# Nanobody design review: a bacterial bL25 domain

The target was a bacterial protein containing the L25 domain of large ribosomal subunit protein bL25: MTERVLTAWVRSCQEIGTRPSRRLRRQGFIPAVVYGKSVPNGNLPIKLDASEVRKVLGPTIPELKIPVRLRVHMGDDVLEFDTVLQEVQWDPMRLDYRHLDFFVPAIAEEKAQPEELAPAA

The starting binder was a 117-residue nanobody: QVQLVESGGGLVQAGGSLRLSCAASGITFDIFRMAWYRQDPGKQRALVARILFNGNPRYDDSVKGRFTISRDNAKNTVHLQMNSLKPEDTAVYYCNAYDYLAQADYWGQGTQVTVSS

Structure prediction before any mutation:
């Protein structure tokens, strides 16, 4: 059973907007958003490595609503969100992902706890 | 305009307790990492404890088991419960907020904690 895991980083204010998003894509990143009640401010702008996205989600547009676990770097901290892939914006000229929307369902919010390993026995 | 206001400091005997509070205004509190720092005379500020938006805490080793950091996002406050205080805990304690989007720190004015032996 293969779990989809993607690494992301919070975008700074300087990385938000039309021109910064073009620069991010040229640098090999895909701008994205993760949203839901448990997400800070309900909406958190992130970026993902384009090569990793193609590896995990495929070189063509995947089915929507598939589960994806995000590992989001927030400064020195890493938080995990259990999400579903809500929307994909595709760039047909570059044959690559343009933007991704990840949604955190209410049920998955209970799993966004501090890291605690399942008991071995 | 971001403002952080500390309270709850004071003079206490060794072995006692204090509860520091920090009220934040002018920010969307739930996108900030909140922290307490301390400054000893003649030294730089050092991290005591920090707490993420979801309540995940981290402590300096010297205060683990004695101090507890907490936050109330609905009231825009963060607290530091300081138990089993030692004279070495004497310092000015500062509330800190880090804005992940602006990548900027904000500081309070500080509150004096004095622990007498």
């Amino acid at each position: 059973m293969t779990e989809r895991v993607l690494t992301a980083w919070v975008r700074s204010c300087q990385e938000i907007g039309t021109r910064p998003s073009r620069r991010l894509r040229r640098q090999g990143f895909i701008p994205a958003v993760v949203y839901g009640k448990s997400v800070p401010n309900g909406n958190l702008p992130i970026k993902l490595d384009a090569s990793e996205v193609r590896k995990v989600l495929g070189p063509t547009i995947p089915e929507l609503k598939i589960p994806v676990r995000l590992r989001v770097h927030m400064g020195d901290d890493v938080l995990e969100f259990d999400t579903v892939l809500q929307e994909v914006q595709w760039d047909p000229m570059r044959l690559d992902y343009r933007h991704l929307d990840f949604f955190v369902p209410a049920i998955a919010e209970e799993k966004a706890q501090p890291e605690e390993l399942a008991p071995a026995a | 305009q971001v403002q952080l206001v500390e309270s709850g400091g004071g003079l206490v005997q060794a072995g006692g307790s204090l509860r520091l509070s920090c009220a934040a205004s002018g920010i969307t509190f739930d996108i900030f990492r909140m922290a307490w720092y301390r400054q000893d005379p003649g030294k730089q500020r050092a991290l005591v404890a920090r707490i993420l938006f979801n309540g995940n805490p981290r402590y300096d080793d010297s205060v683990k088991g004695r101090f507890t950091i907490s936050r109330d996002n609905a009231k825009n406050t963060v607290h530091l419960q300081m138990n089993s205080l030692k004279p070495e805990d004497t310092a000015v304690y500062y509330c800190n907020a880090y804005d992940y989007l602006a990548q900027a720190d904000y500081w309070g004015q500080g509150t004096q904690v004095t622990v007498s032996s």

The target site comprised strand residues Val10, Leu44, Pro45, Met74 and Asp77 to Leu79, with loop residues Arg11 to Cys13, Ile16 and Ser38 to Asn41. Numbering runs sequentially along each chain, without an antibody scheme.

All structures and binding outcomes here were predicted computationally, and none was measured. Each mutant was built on and compared with the baseline, the best design up to that point. The first baseline was the starting nanobody, which had no reliable docked position.

## Mutant 1

With Ile31Val/Phe53Ile, predicted affinity fell. Both mutations shrank hydrophobic side chains, in CDR1 and CDR2 respectively. Neither design docked convincingly, so contacts could not explain the loss.

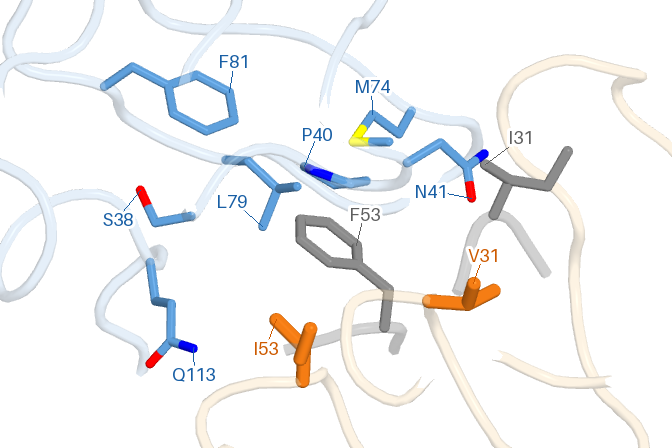
Phe53Ile and Ile31Val with target Pro40, Asn41 and Leu79, showing old side chains in gray, new ones in orange and target residues in blue. Dashes in these pictures mark polar contacts in a single prediction; the discussion ignores those that don't recur across predictions.

## Mutant 2

Thr28Ile/Leu52Ile/Leu101Ile left predicted affinity about level and was not kept. Contacts did emerge: Ile28 in CDR1 lay against target Asn41, and Ile52 in CDR2 against Asp77 and Leu79. In CDR3, Ile101 touched target Cys13 and Pro45 and made a backbone-to-backbone hydrogen bond with Cys13.

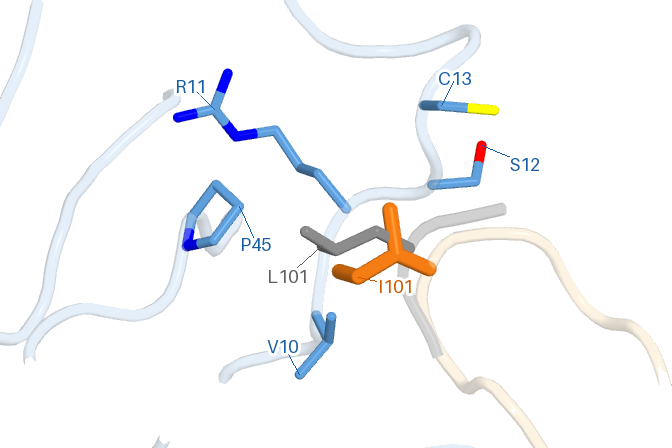
Leu101Ile with target Val10 to Cys13 and Pro45.

## Mutant 3

Asp30Glu/Tyr100Lys was expected to be a weaker binder. It lengthened a CDR1 acid and replaced a CDR3 aromatic ring with a flexible positive charge. Its placement was too uncertain to reveal a cause.

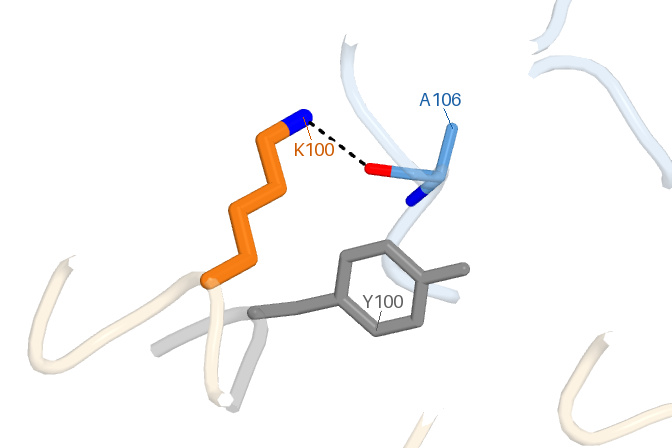
Tyr100Lys with target Ala106, the old binder superimposed on the new pose.

## Mutant 4

Ile31Leu/Leu52Ile/Asn56Asp improved the modelled interface and became the baseline. The nanobody now had a defined position, with Leu31 against target Pro40 and Asn41, and Ile52 against Leu79. Asp56, in CDR2, made no consistent contact. Leucine and isoleucine differ only in branching, so a better shape fit is plausible, though no single mutation could be credited.

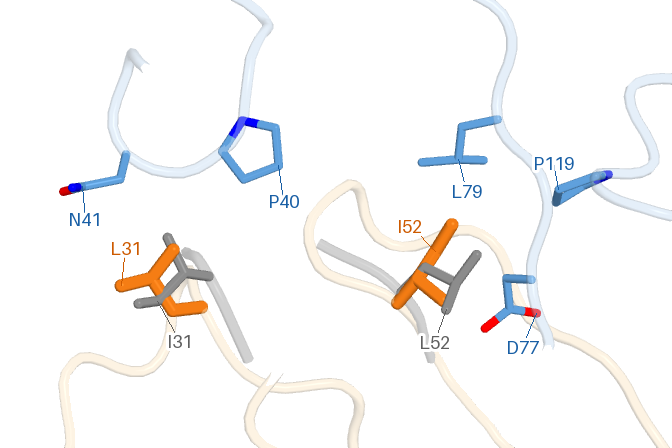
Ile31Leu and Leu52Ile with target Pro40, Asn41, Asp77 and Leu79.

## Mutant 5

Asp30Val/Asp56Gly/Leu101Ser brought a large predicted loss, and docking became unreliable. Asp30 had hydrogen-bonded to the backbone of target Asn41, which valine's side chain cannot do. Leu101 had bonded to the Cys13 backbone and rested on target Pro45, where small, polar serine probably offered too little surface.

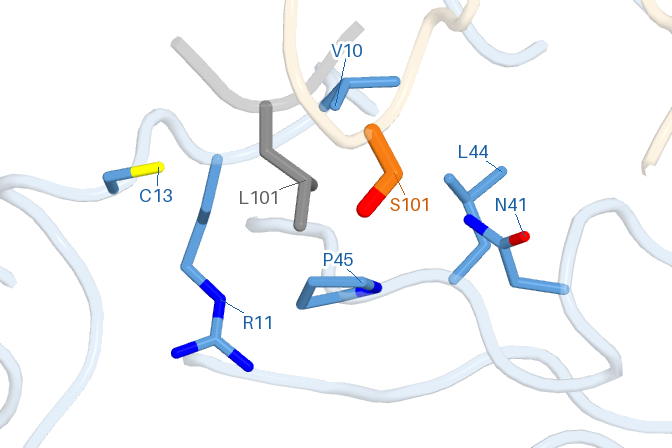
Leu101Ser with target Cys13, Leu44 and Pro45.

## Mutant 6

For Asp30Met/Leu31His, predicted affinity dropped sharply. No dependable pose remained. Methionine removed the carboxylate that had bonded to target Asn41, while histidine put a polar ring where leucine had covered Pro40. Either could have unsettled CDR1.

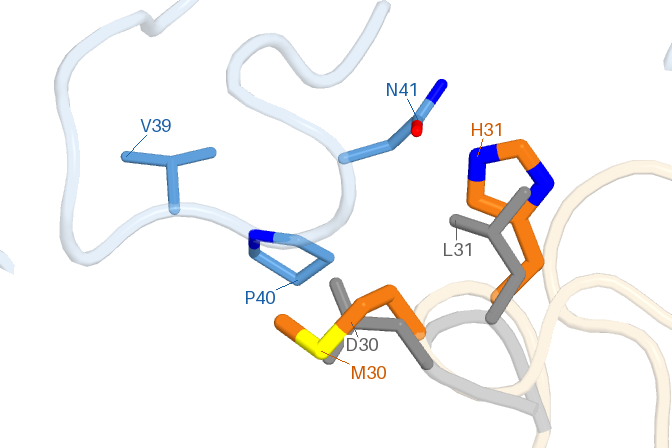
Leu31His and Asp30Met with target Val39, Pro40 and Asn41.

## Mutant 7

Asp56Asn/Leu101Ala was expected to be a much weaker binder. It also lacked a defined position. Since Asp56 had no regular target partner, the likelier cause was alanine's short reach toward target Pro45, although an indirect charge effect remained possible.

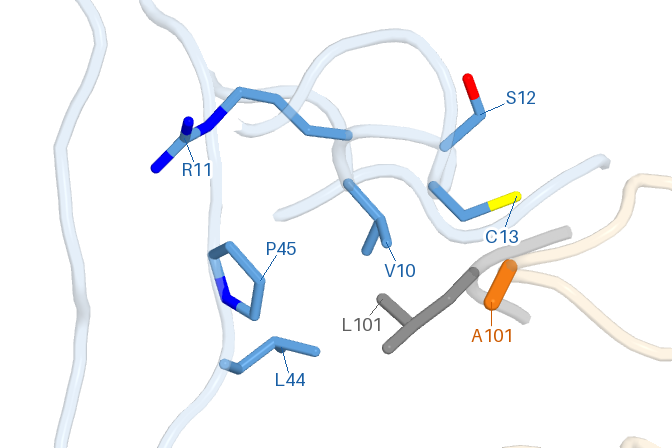
Leu101Ala with target Cys13, Leu44 and Pro45.

## Mutant 8

The modelled interface of Thr28Ile/Ile52Leu/Gln103Leu deteriorated severely, leaving its placement uncertain. Thr28 had made no lasting contact, but Ile52 had met target Leu79. Gln103, in CDR3, had touched target Ser12 and hydrogen-bonded to the Val10 backbone. Losing that amide or reversing the branching at position 52 may have been responsible.

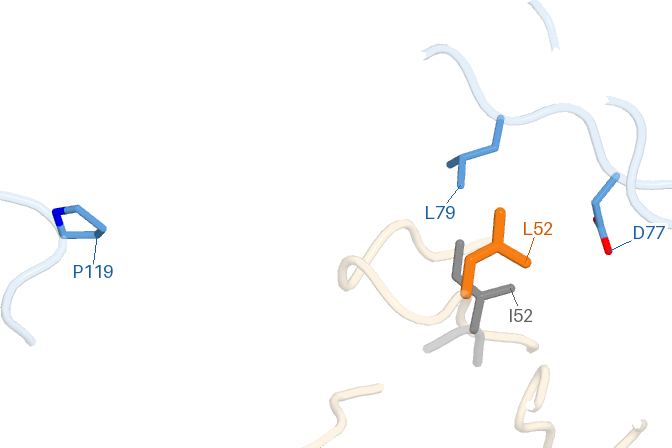
Ile52Leu with target Asp77 and Leu79.

## Mutant 9

Arg50Asp/Phe53Leu/Tyr98Phe produced a steep predicted loss and no trustworthy complex. Arg50, in CDR2, had formed a salt bridge with target Asp77, so aspartate there would be expected to repel it. The mutant also gave up the Phe53 ring, which had contacted target Pro40 and Leu79, and the hydroxyl of CDR3's Tyr98, a residue lying against target Gly75.

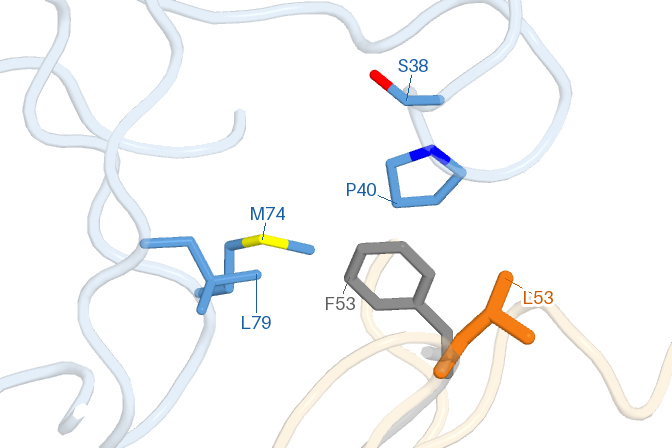
Phe53Leu with target Pro40, Met74 and Leu79, the mutant superimposed on the earlier pose.

## Mutant 10

With Leu31Ile/Phe53Asn, predicted affinity fell far below the baseline. Both original residues had leaned on target Pro40, and the mutant no longer docked reliably. Ile31 had allowed docking in mutant 2, which pointed to asparagine as a poor substitute for a broad hydrophobic ring.

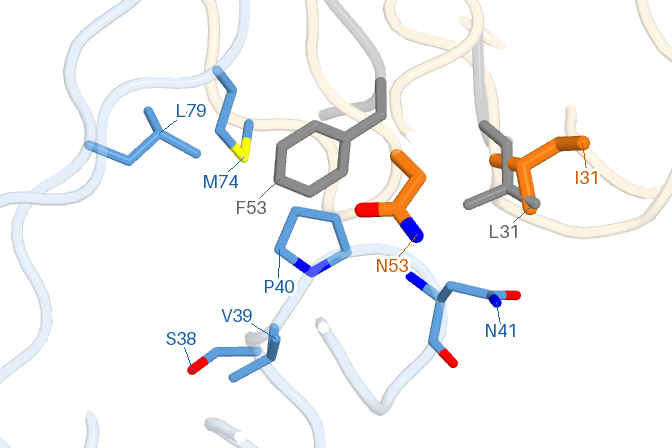
Phe53Asn and Leu31Ile with target Pro40, Asn41 and Leu79.

## Mutant 11

Leu31Arg/Asp56Gly/Ala102Val gave a heavy predicted loss, with no settled pose. Long, charged arginine probably suited target Pro40 less well than leucine. Asp56 had made no stable contact and CDR3's Ala102 had only grazed target Cys13, but their replacements could also have altered loop shape.

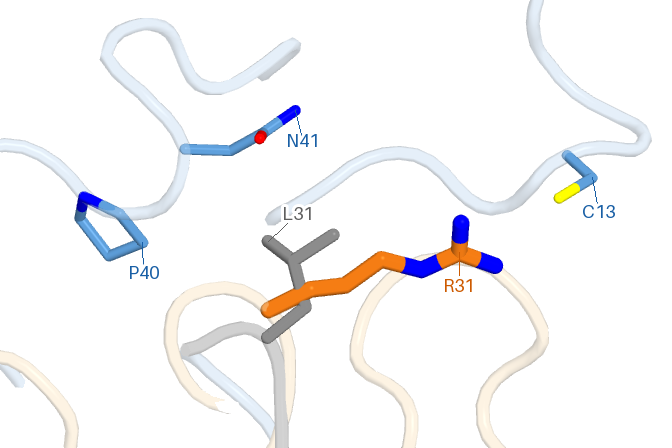
Leu31Arg with target Cys13, Pro40 and Asn41.

## Mutant 12

Arg50Gln/Leu101Phe was expected to bind far more weakly. Its position on the target was unresolved. Neutral glutamine could not keep the salt bridge to target Asp77, and rigid phenylalanine may have fitted poorly where leucine had met Pro45.

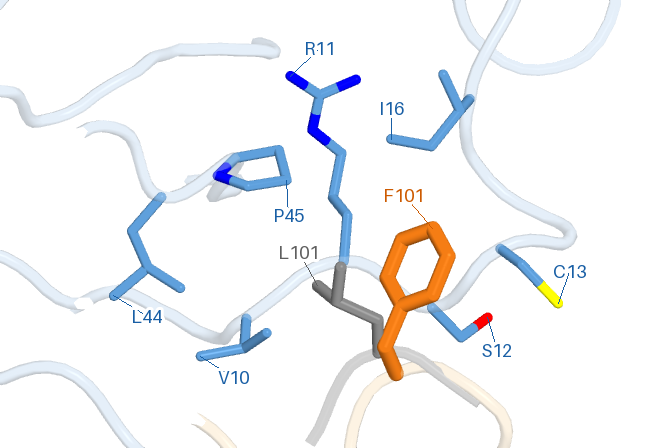
Leu101Phe with target Cys13, Ile16, Leu44 and Pro45.

## Mutant 13

Phe32His/Leu101Ile raised predicted affinity and became the baseline. Ile101 kept the backbone hydrogen bond to target Cys13 and the Pro45 contact, and added packing against Cys13. That suggested a closer fit for the beta-branched side chain. Position 32, in CDR1, had no persistent contact before or after, though histidine may have helped indirectly.

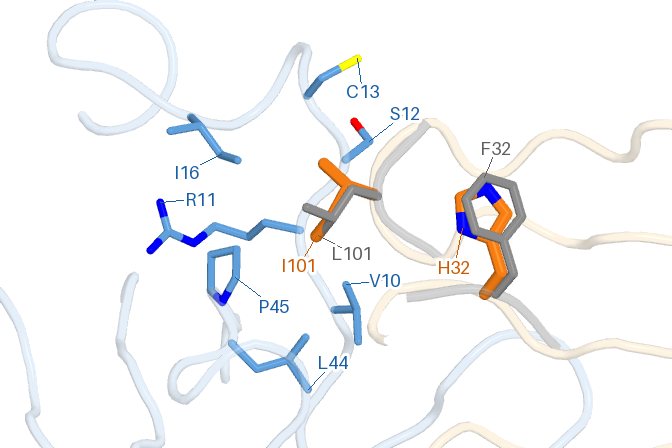
Leu101Ile and Phe32His with target Cys13, Ile16, Leu44 and Pro45.

## Mutant 14

Under Tyr98Ile/Ile101Gln, the modelled interface deteriorated markedly. Ile98 lost tyrosine's contact with target Gly75. Gln101 retained the backbone bond and Pro45 contact but no longer packed against Cys13, suggesting that the bond alone was insufficient.

The nanobody also shifted. Its His32 reached target Pro40 and Met74, and Asp30 gained a backbone hydrogen bond to Asn41. However, the binder-to-target pairs Leu31–Asn41 and Phe53–Met74 separated, as did the Arg58–Asp77 salt bridge.

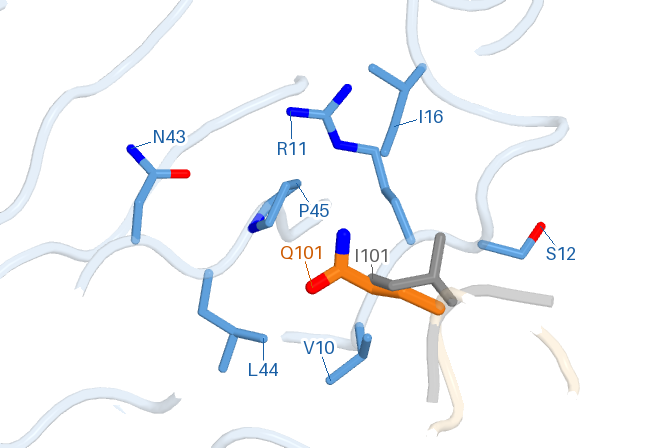
Ile101Gln with target Val10, Ile16, Leu44 and Pro45.

## Mutant 15

Thr28Ile/Ala102Met delivered a predicted gain and became the baseline. Ile28 reached target Asn41, which threonine had not consistently done, and Met102 lay against Cys13, which alanine had only brushed. Both plausibly added buried surface.

The pose moved, forming the binder-to-target contacts Ile52–Asp77, Phe53–Val39 and Asn54–Leu79. It gave up Phe53–Met74, Tyr98–Gly75 and the Arg58–Asp77 salt bridge, so these were apparently dispensable in the new arrangement.

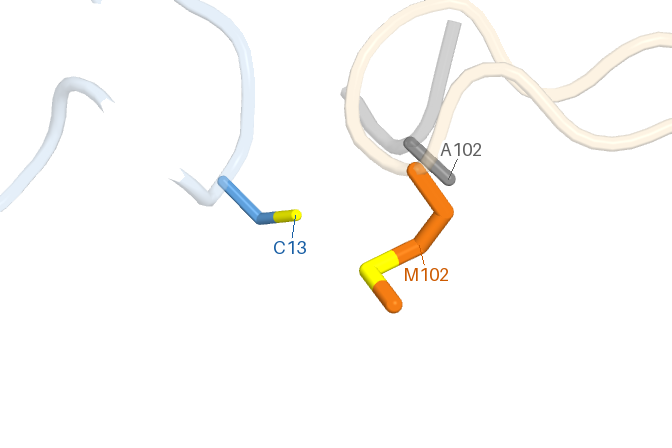
Ala102Met with target Cys13.

## Mutant 16

Predicted affinity fell steeply with Asn54Leu/Tyr100Leu. Tyr100 had packed against target Met74 and Asp77 and hydrogen-bonded to Asp77, whereas leucine, lacking the ring and hydroxyl, kept only Met74. In CDR2, Leu54 scarcely reached target Leu79 despite being more hydrophobic than asparagine. The binder's Asp30 also lost its packing against Asn41, and Phe53 left Leu79.

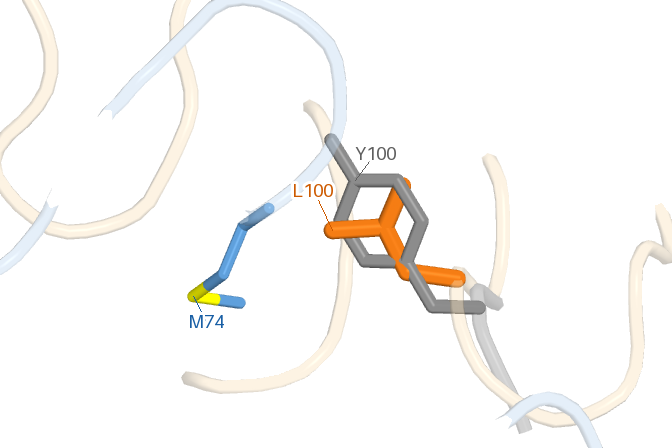
Tyr100Leu with target Met74, the old binder superimposed on the new pose.

## Mutant 17

Ile28Asn/Asn54Met caused a large predicted loss. Asn28 traded packing against target Asn41 for a hydrogen bond, and Met54 touched target Phe81 as well as Leu79. These new contacts did not explain the result, but the binder's Phe53 again lost Leu79. Larger residues at position 54 may have interfered with the neighbouring ring.

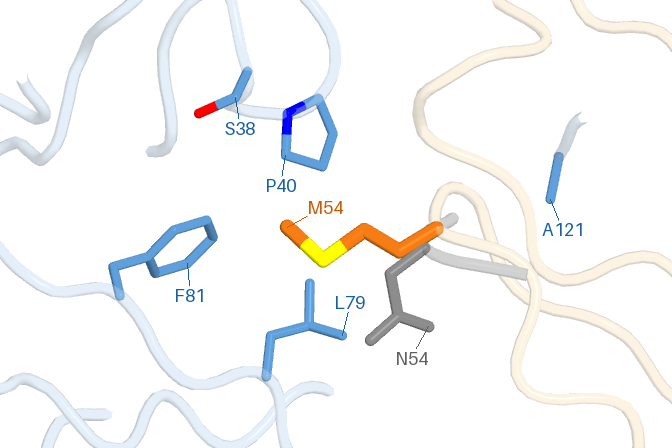
Asn54Met with target Pro40, Leu79 and Phe81.

## Mutant 18

Leu31Val/Ile52Val/Phe53Leu was expected to be a far weaker binder, and no credible pose survived. All three side chains shrank, probably leaving gaps. Leu31 had covered target Pro40 and Asn41, Ile52 had met Asp77 and Leu79, and Phe53 had spanned Ser38 to Pro40 and Leu79.

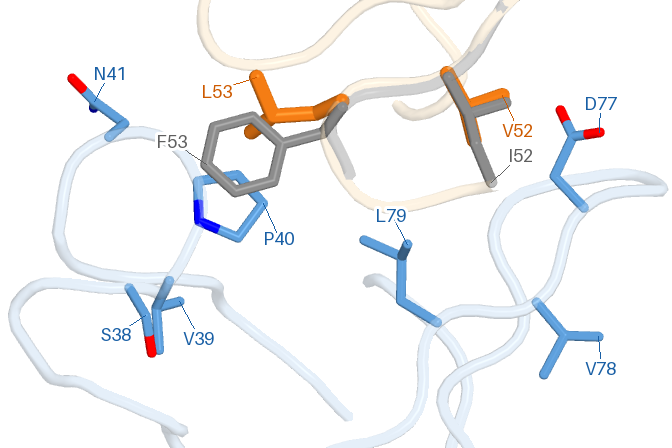
Phe53Leu and Ile52Val with target Ser38 to Asn41, Asp77 and Leu79, the mutant superimposed on the earlier pose.

## The best design

Mutant 15 was the best overall, with a confidently modelled interface and far higher predicted affinity than the start. It carried Thr28Ile/Ile31Leu/Phe32His/Leu52Ile/Asn56Asp/Leu101Ile/Ala102Met.

Its sequence was: QVQLVESGGGLVQAGGSLRLSCAASGIIFDLHRMAWYRQDPGKQRALVARIIFNGDPRYDDSVKGRFTISRDNAKNTVHLQMNSLKPEDTAVYYCNAYDYIMQADYWGQGTQVTVSS

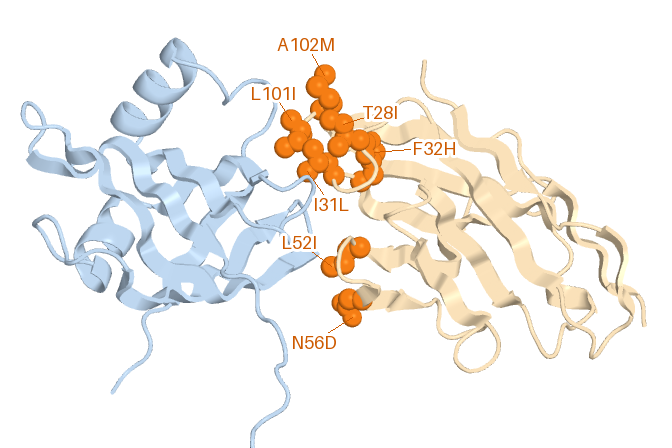
The final complex, with the target in pale blue, the binder in pale orange and side chains that differ from the start as orange spheres.

## What this target wants

The predictions favored hydrophobic packing on three patches, supported by a few polar bonds. Every mutant combined mutations, so preferences at individual positions remain inferences.

At target Pro40 and Asn41, they favored aliphatic Ile28 and Leu31 in CDR1, with Asp30 bonding to the Asn41 backbone. Around target Met74, Asp77 and Leu79, they favored positively charged Arg50 for the salt bridge, Tyr100 for packing and a hydrogen bond, beta-branched Ile52 and compact Asn54. Aromatic Phe53 linked these two patches, and no mutant that replaced it docked reliably.

At target Ser12, Cys13 and Pro45, the models preferred a mid-sized aliphatic residue at binder position 101, with its backbone bonded to Cys13 and isoleucine the best supported choice. Beside it, Met102 covered Cys13 and Gln103 met Ser12.

The predictions argued against removing the charge at 50, the rings at 53 and 100 or the aspartate at 30. They also disfavored small, polar or aromatic residues at 101, small or polar ones at 31, and larger hydrophobic ones at 54.